# A nanobody against a HigA antidote protein

We started with a nanobody modelled against a bacterial HigA family addiction module antidote protein.

The target: MLDNIHPGEVLMEEFLQAYGISQNRLGREIGMSPRAINEIVHGKRSITANSALRIAKFFGTSPEFWLNLQTSYDLEEAAKTVDLKGIKAVLAGGAGGINALEVREKDPGYASKSGAKDLKRRGKI

The starting nanobody: DVQLQASGGGSVQAGGSLRLSCVASQNLSRMFVLGWYRQVPGSQRERVALIIEENTLYAGSVEGRFTISRDNAKNSIYLQMNNLKPEDSAVYYCRASNNRYYWGQGTQVTVSS

The predicted pose of the binder on its target:
Amino acid sequence: MLDNIHPGEVLMEEFLQAYGISQNRLGREIGMSPRAINEIVHGKRSITANSALRIAKFFGTSPEFWLNLQTSYDLEEAAKTVDLKGIKAVLAGGAGGINALEVREKDPGYASKSGAKDLKRRGKI
Amino acid sequence: DVQLQASGGGSVQAGGSLRLSCVASQNLSRMFVLGWYRQVPGSQRERVALIIEENTLYAGSVEGRFTISRDNAKNSIYLQMNNLKPEDSAVYYCRASNNRYYWGQGTQVTVSS
Repeated sequence: MLDNIHPGEVLMEEFLQAYGISQNRLGREIGMSPRAINEIVHGKRSITANSALRIAKFFGTSPEFWLNLQTSYDLEEAAKTVDLKGIKAVLAGGAGGINALEVREKDPGYASKSGAKDLKRRGKI
Repeated sequence: DVQLQASGGGSVQAGGSLRLSCVASQNLSRMFVLGWYRQVPGSQRERVALIIEENTLYAGSVEGRFTISRDNAKNSIYLQMNNLKPEDSAVYYCRASNNRYYWGQGTQVTVSS
């Protein structure tokens, strides 16, 4: 099973170590405490819009690079525990999204336009 | 569940060139970091070159001699290696990553003096 990689590991391995920059130096350069940076690197603190903007400016990435890493991490972690069985899609097939992918692996009895029961339970849209 | 296949290794004399290729089984546009690493037996795998968005990063020992690139239409990552030195001899691995790391199989590069 492949590990879910927190964006803090990417920051440490592919940026700080690769450029030879310490956590303390990063903190000075982007105006964040060494504790906050250490917590991000160890996966104990999420990258937020604020920290993404700071890190992105310093390293020359987009802020979206960091936020997309965080979002991918968070979705995979949440998918381990979130129970979606009781949620019925309003549209057949889930209209293509992360939720559609996760739901589609399940029960064939709920897969779309089949079954008059499902239509009946949805009622009028 | 991306699978990567590296190729293009071989033997070359010092000063020569090689081009490594790495073909992905799925669209690389979903990847956040692309790269090449190398490993000499008995050592840890070391970073050679990365692509992160529009930026490239190179190990100091290869800067100016190696060029990493990508071709999204072919789902491929390349490493152009010029002015090769014996110390460049290693097994080269490509990697693509998002919130997971996907490694290719190694391809051997041997540079004779």

Residues are numbered sequentially along each chain, without an antibody numbering scheme. The structures were computed rather than measured, so please take every effect on binding as a prediction.

The nanobody's CDR3 lay along the target's N-terminal loop and reached the helical residues S72 and E76. CDR1 and CDR2 gathered around target F65, while binder R47 and R95 formed salt bridges with target E14. Each design was made from, and compared with, the best so far, which I'll call the parent sequence.

## CDR3 and the target's N-terminal loop

We began with N99R. Binder N99 hydrogen-bonded to target N4 and E76, paired backbone to backbone with I5, and rested against S72. Set beside the parent sequence, the variant was predicted to bind more weakly. It had no reliable pose, so we couldn't read its contacts, but a long arginine may fit poorly where a compact amide served several partners.

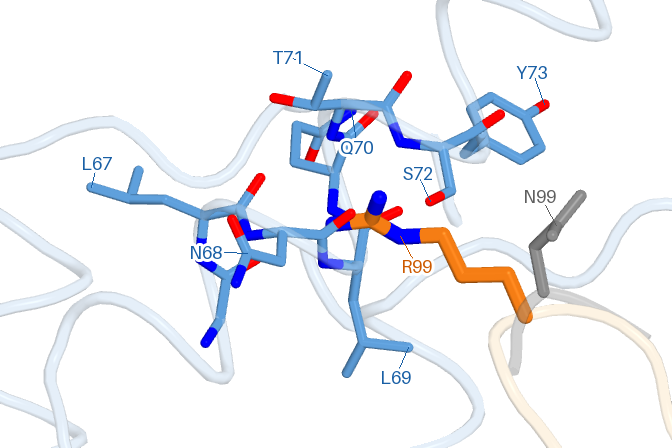
N99R laid onto the earlier pose near target N68, L69, S72 and Y73, with the old side chain gray, the new one orange and target residues blue. Each close-up shows one of several predicted models, with close polar atoms joined by dashes; the description keeps to bonds found in a majority of the models.

Next came Y101L, at a tyrosine that packed against target I5 and hydrogen-bonded to E9. As a result, a great deal of predicted affinity was lost. Again the placement was uncertain. Leucine keeps hydrophobic bulk but has neither ring nor hydroxyl, and the site probably used one or both.

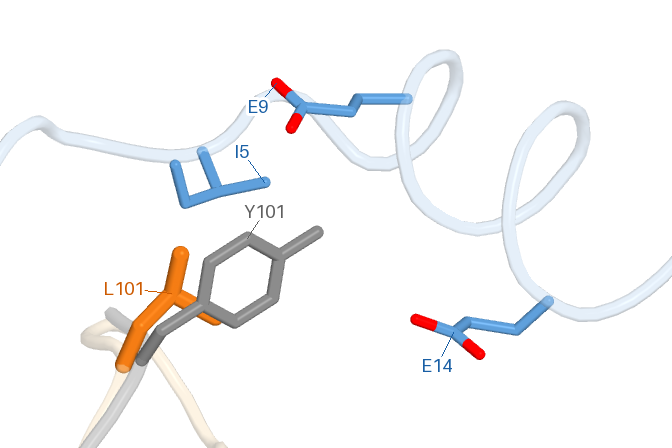
Y101L laid onto the earlier pose, with target I5, E9 and E14.

R100K changed an arginine that leaned on target L2 and formed a salt bridge with E76. The binder bearing it outperformed the parent sequence in predicted binding, so we kept it. In a shifted pose, lysine preserved those contacts and also met target D3 and N4. Its slimmer tip may have let the loop settle while retaining the charge.

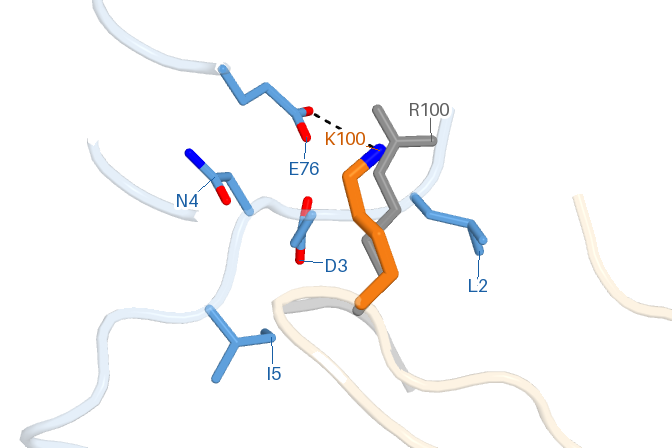
R100K with target L2, D3, N4 and E76.

## CDR1, CDR2 and the surface around F65

V33I enlarged a CDR1 residue that sat against target F65. The predicted verdict was improved binding, and this became the parent sequence. Isoleucine still met F65, perhaps filling the space beside the ring better with its extra carbon. The pose moved, and binder K100 let go of target D3 and N4, so those contacts were apparently dispensable.

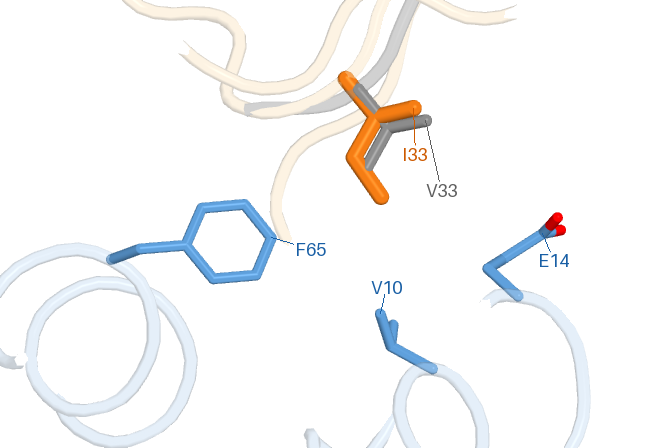
V33I with target V10, E14 and F65.

We then combined I33E, R95K and K100H. The old residues supplied the packing on target F65 and salt bridges to E14 and E76, respectively. With these mutations, the complex was expected to form far less readily. Binder K95 kept its bridge, but E33 brought a negative charge close to target E14, and H100 made hydrogen bonds to E76 and the D3 backbone in place of a salt bridge. Repulsion and weaker charge pairing were both plausible, and we couldn't separate them.

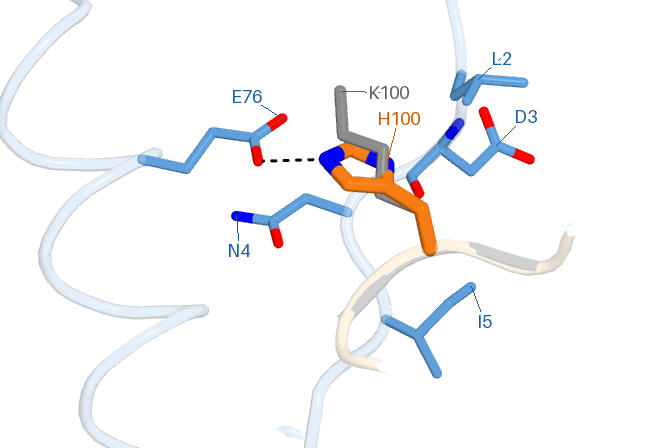
K100H with target L2, D3 and E76.

N55Q lengthened a CDR2 side chain that hydrogen-bonded to the backbone of target G60. Variant and parent sequence were predicted to bind about the same. Glutamine made the same bond, suggesting that either amide could reach, and we stayed with asparagine.

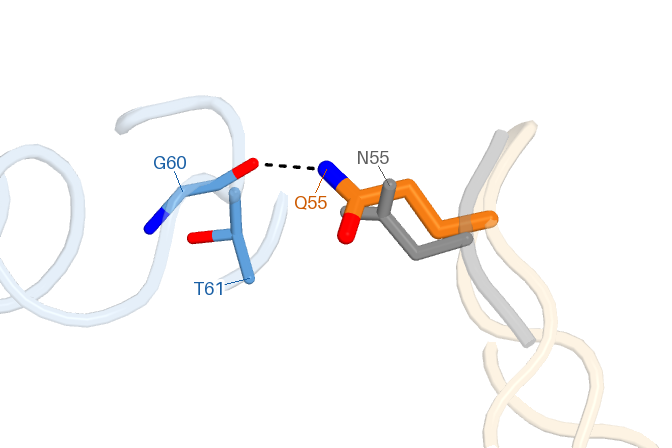
N55Q with target G60 and T61.

M31R replaced a CDR1 methionine that had no lasting contact with the target. Affinity was lost in the prediction. The arginine reached target D3 and I5 and formed a salt bridge with E76, but the nanobody sat in a different pose. Those attractive contacts may have come at the expense of a better overall fit.

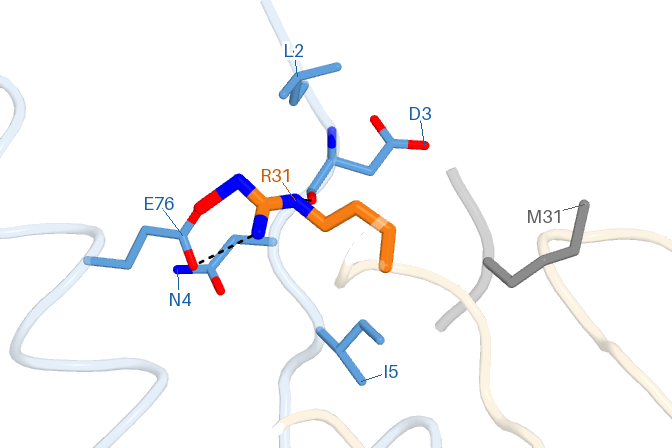
M31R with target D3, I5 and E76, the old binder laid onto the new pose.

## The loops beside L69 and E14

N98Y put a ring on a CDR3 position that only grazed target L69. This binder fell far short of the parent sequence in predicted binding. Tyrosine still only brushed L69, and binder E53 lost its packing against target S62. Such small contact changes hardly explained the drop.

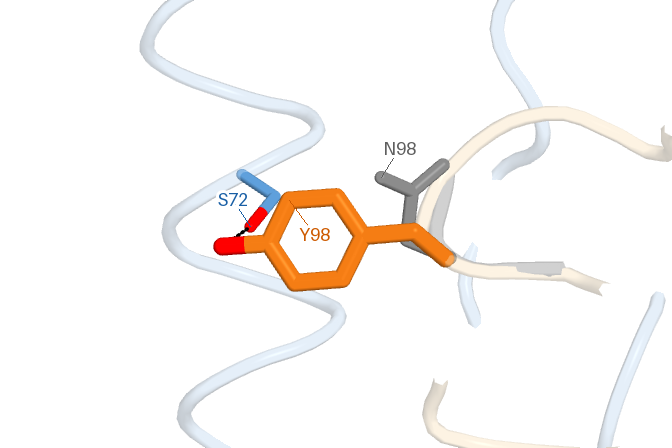
N98Y with target S72.

N98V tried a smaller hydrophobic residue in place of the same lightly touching asparagine. The computed verdict was much worsened binding. Valine skimmed target L69 and S72, and the same E53 packing disappeared. Since both replacements fared badly, asparagine may have supported the shape of the binder's own loop.

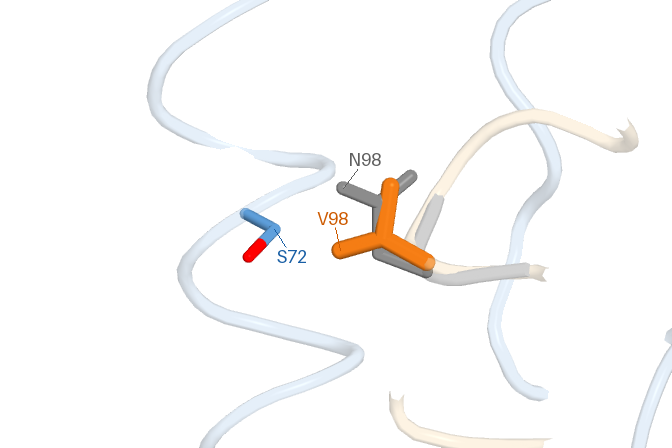
N98V with target S72.

The next design carried L28I, I33V and K100R. Binder L28 had no regular partner, I33 lay on target F65, and K100 met L2 and E76. Its complex was predicted to form much less readily. The pose shifted, although V33 and R100 kept those partners, R100 added a hydrogen bond to the L2 backbone, and I28 stayed out of contact. The result was consistent with undoing both earlier gains, but L28I could also have contributed.

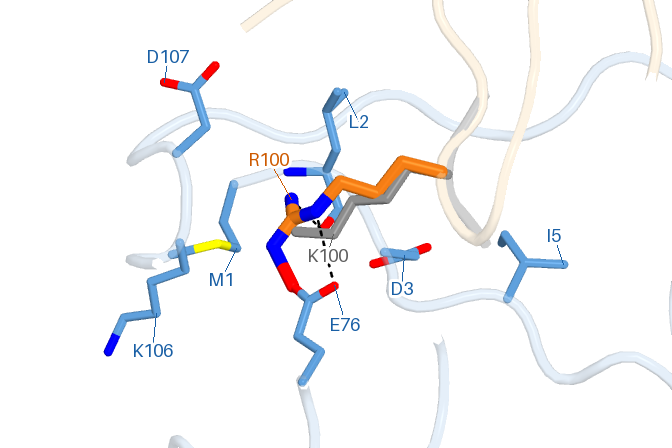
K100R with target L2, D3 and E76, the old binder laid onto the new pose.

R30S, M31R and S97L together changed three residues that had no persistent hold on the target. Against the parent sequence, the variant was predicted to bind more tightly, and all three were carried forward. In the shifted pose, S30 brushed target F65, R31 packed against N68, and L97 joined binder I33 against E14. Binder F32 gave up its contacts with target F65, N68 and L69.

Notice that M31R had been unfavorable alone, when it reached a different patch. Its effect seemed to depend on its neighbors, though this design couldn't assign the gain to any one mutation.

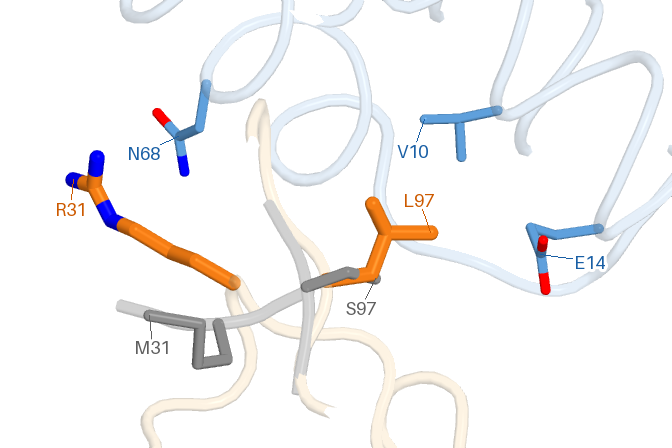
M31R and S97L with target V10, E14 and N68, the old binder laid onto the new pose.

On this new background came N98V again, with the asparagine now lightly touching target V10 and L69. The mutation cost a large amount of predicted affinity. Valine only grazed L69, and the pose moved. Some contacts appeared elsewhere, but binder R31 left target N68, and binder I52 and E53 came off F65. That again suggested a structural role for the asparagine.

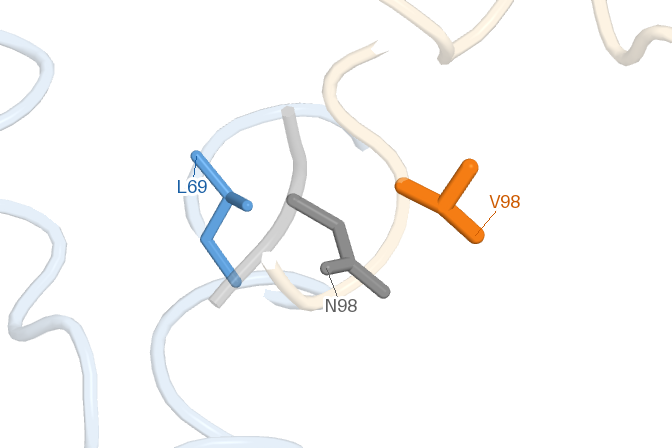
N98V with target L69.

## CDR2 beside Y19

L57S shortened a leucine that packed against target Y19. The binder bearing serine outperformed the parent sequence in the prediction and took its place. Serine made no sustained target contact, so the contacts didn't explain the gain. The pose did shift, and perhaps releasing Y19 let the rest of the interface seat better.

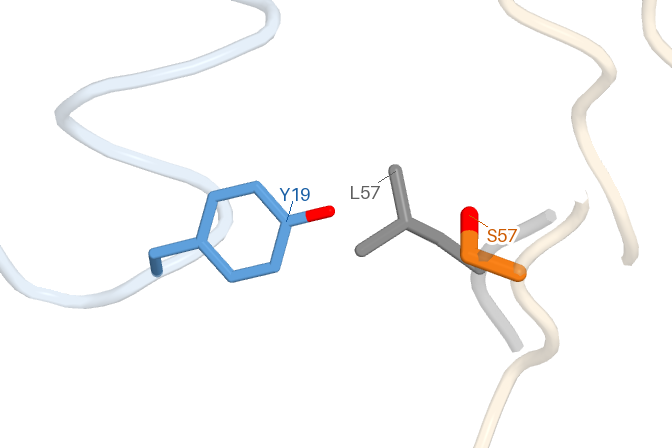
L57S with target Y19.

## CDR3 and CDR1 around E76 and N68

R95K, N99D and K100T arrived together. Binder R95 and K100 formed salt bridges with target E14 and E76, while N99 was hydrogen-bonded to N4, I5 and E76. Predicted binding worsened sharply, and no dependable pose emerged. Adding an acid and removing a positive charge near E76 seemed a poor match, though the individual effects were unresolved.

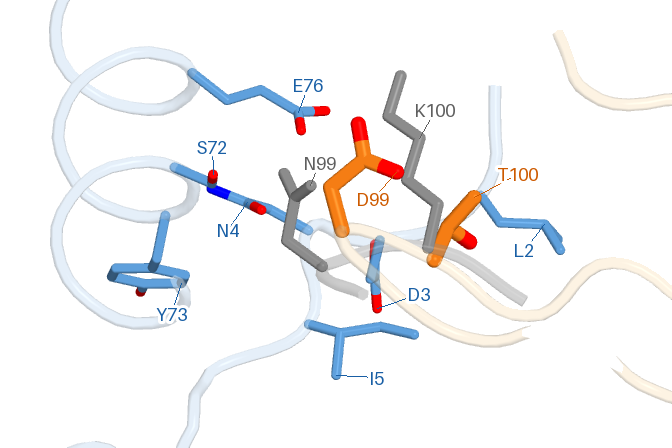
N99D and K100T with target L2, N4, I5 and E76.

Then came L97S, K100Y and Y102Q. Binder L97 rested on target E14, K100 paired with E76, and both K100 and Y102 lay against L2. This complex was expected to form far less readily. The nanobody adopted a different pose, with S97 just reaching target E13 and E14, and neither Y100 nor Q102 holding a contact. Together, the mutations probably removed too much of CDR3's grip.

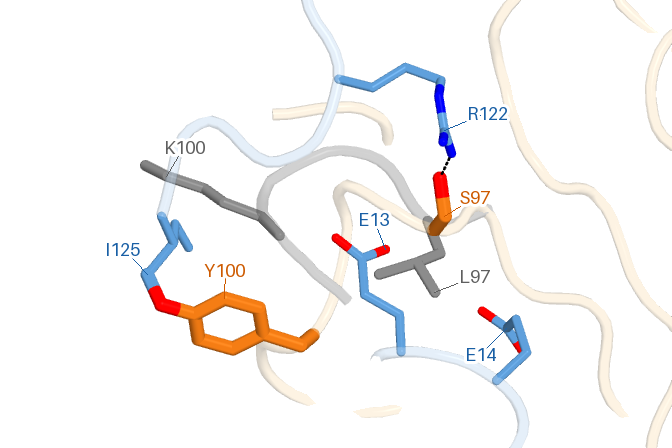
K100Y and L97S with target E13 and E14, the old binder laid onto the new pose.

I33A, N99S and Y101N made three side chains smaller. Binder I33 packed on target E14 and F65, N99 bonded to N4, I5 and E76, and Y101 met I5 and E9. The variant was predicted to bind much more weakly than the parent sequence. Alanine scarcely reached F65, and the hydrogen bonds from these positions to N4, E76 and E9 vanished, although both CDR3 residues still met I5. The losses likely added up.

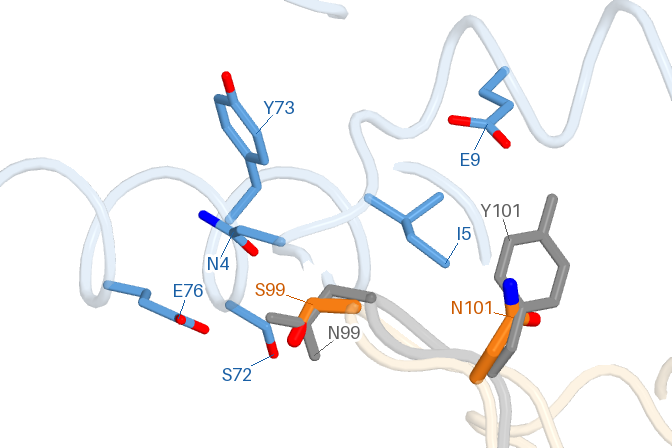
N99S and Y101N with target N4, I5, E9 and E76.

R31A trimmed the arginine that lay against target N68. Much of the predicted affinity was lost as a result. Alanine had no stable contact, and binder F32 returned to target F65, N68 and L69. Meanwhile, binder L97 left target E14, and Y101 lost its bond to E9. In this background, arginine appeared to help hold the wider arrangement together.

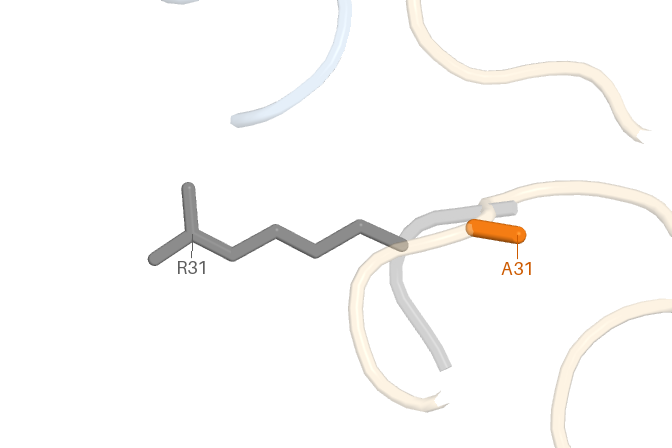
R31A, with the old binder laid onto the new pose and no target residue close enough to draw.

N99S alone changed the asparagine that engaged target N4, I5, S72 and E76. This binder underperformed the parent sequence in predicted binding. Serine kept the backbone pairing with I5 but lost the other partners, and a new bond from binder K100 to the target L2 backbone evidently didn't compensate. With serine seemingly too short and arginine too long, asparagine looked well sized.

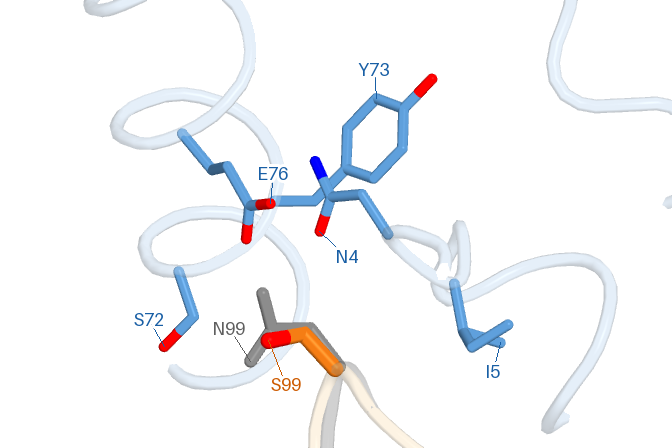
N99S with target N4, I5, S72 and E76.

## The whole interface

The best design overall was the one completed by L57S, carrying R30S, M31R, V33I, L57S, S97L and R100K. It was predicted to bind far better than the starting nanobody, with a well-defined modelled interface.

Its sequence: DVQLQASGGGSVQAGGSLRLSCVASQNLSSRFILGWYRQVPGSQRERVALIIEENTSYAGSVEGRFTISRDNAKNSIYLQMNNLKPEDSAVYYCRALNNKYYWGQGTQVTVSS

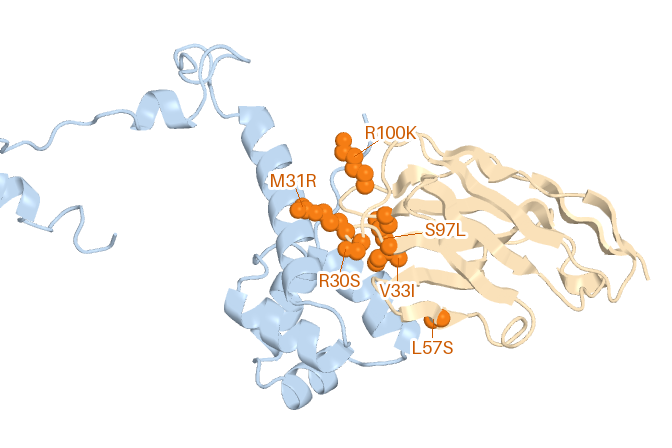
The final complex, with the target pale blue, the binder pale orange and side chains that differ from the start shown as orange spheres.

So what did this target want? The predictions favored a CDR3 fitted closely to its N-terminal loop: asparagine at binder 99 for target N4 and E76, lysine at 100 for E76, and tyrosine at 101 for I5 and E9. Binder Y102 covered target L2, and N98 was worth preserving despite making little contact.

Around target F65, the favored design offered hydrophobic I33 and I52, with E53 bonding to target S62 and either amide at binder 55 reaching G60. Target E14 was met by the positive charges of binder R47 and R95 and by packing from I33 and L97. Binder R31 was favored in the company of S30 and L97, and serine was preferred to leucine at 57.

The predictions argued against hydrophobic replacements at binder 98, resizing 99, and giving up the tyrosine at 101. Less directly, they discouraged placing acids near target E14 or E76. They also favored judging each contact by the whole pose, since one design gained a salt bridge and fared worse, while another gave up a contact and fared better.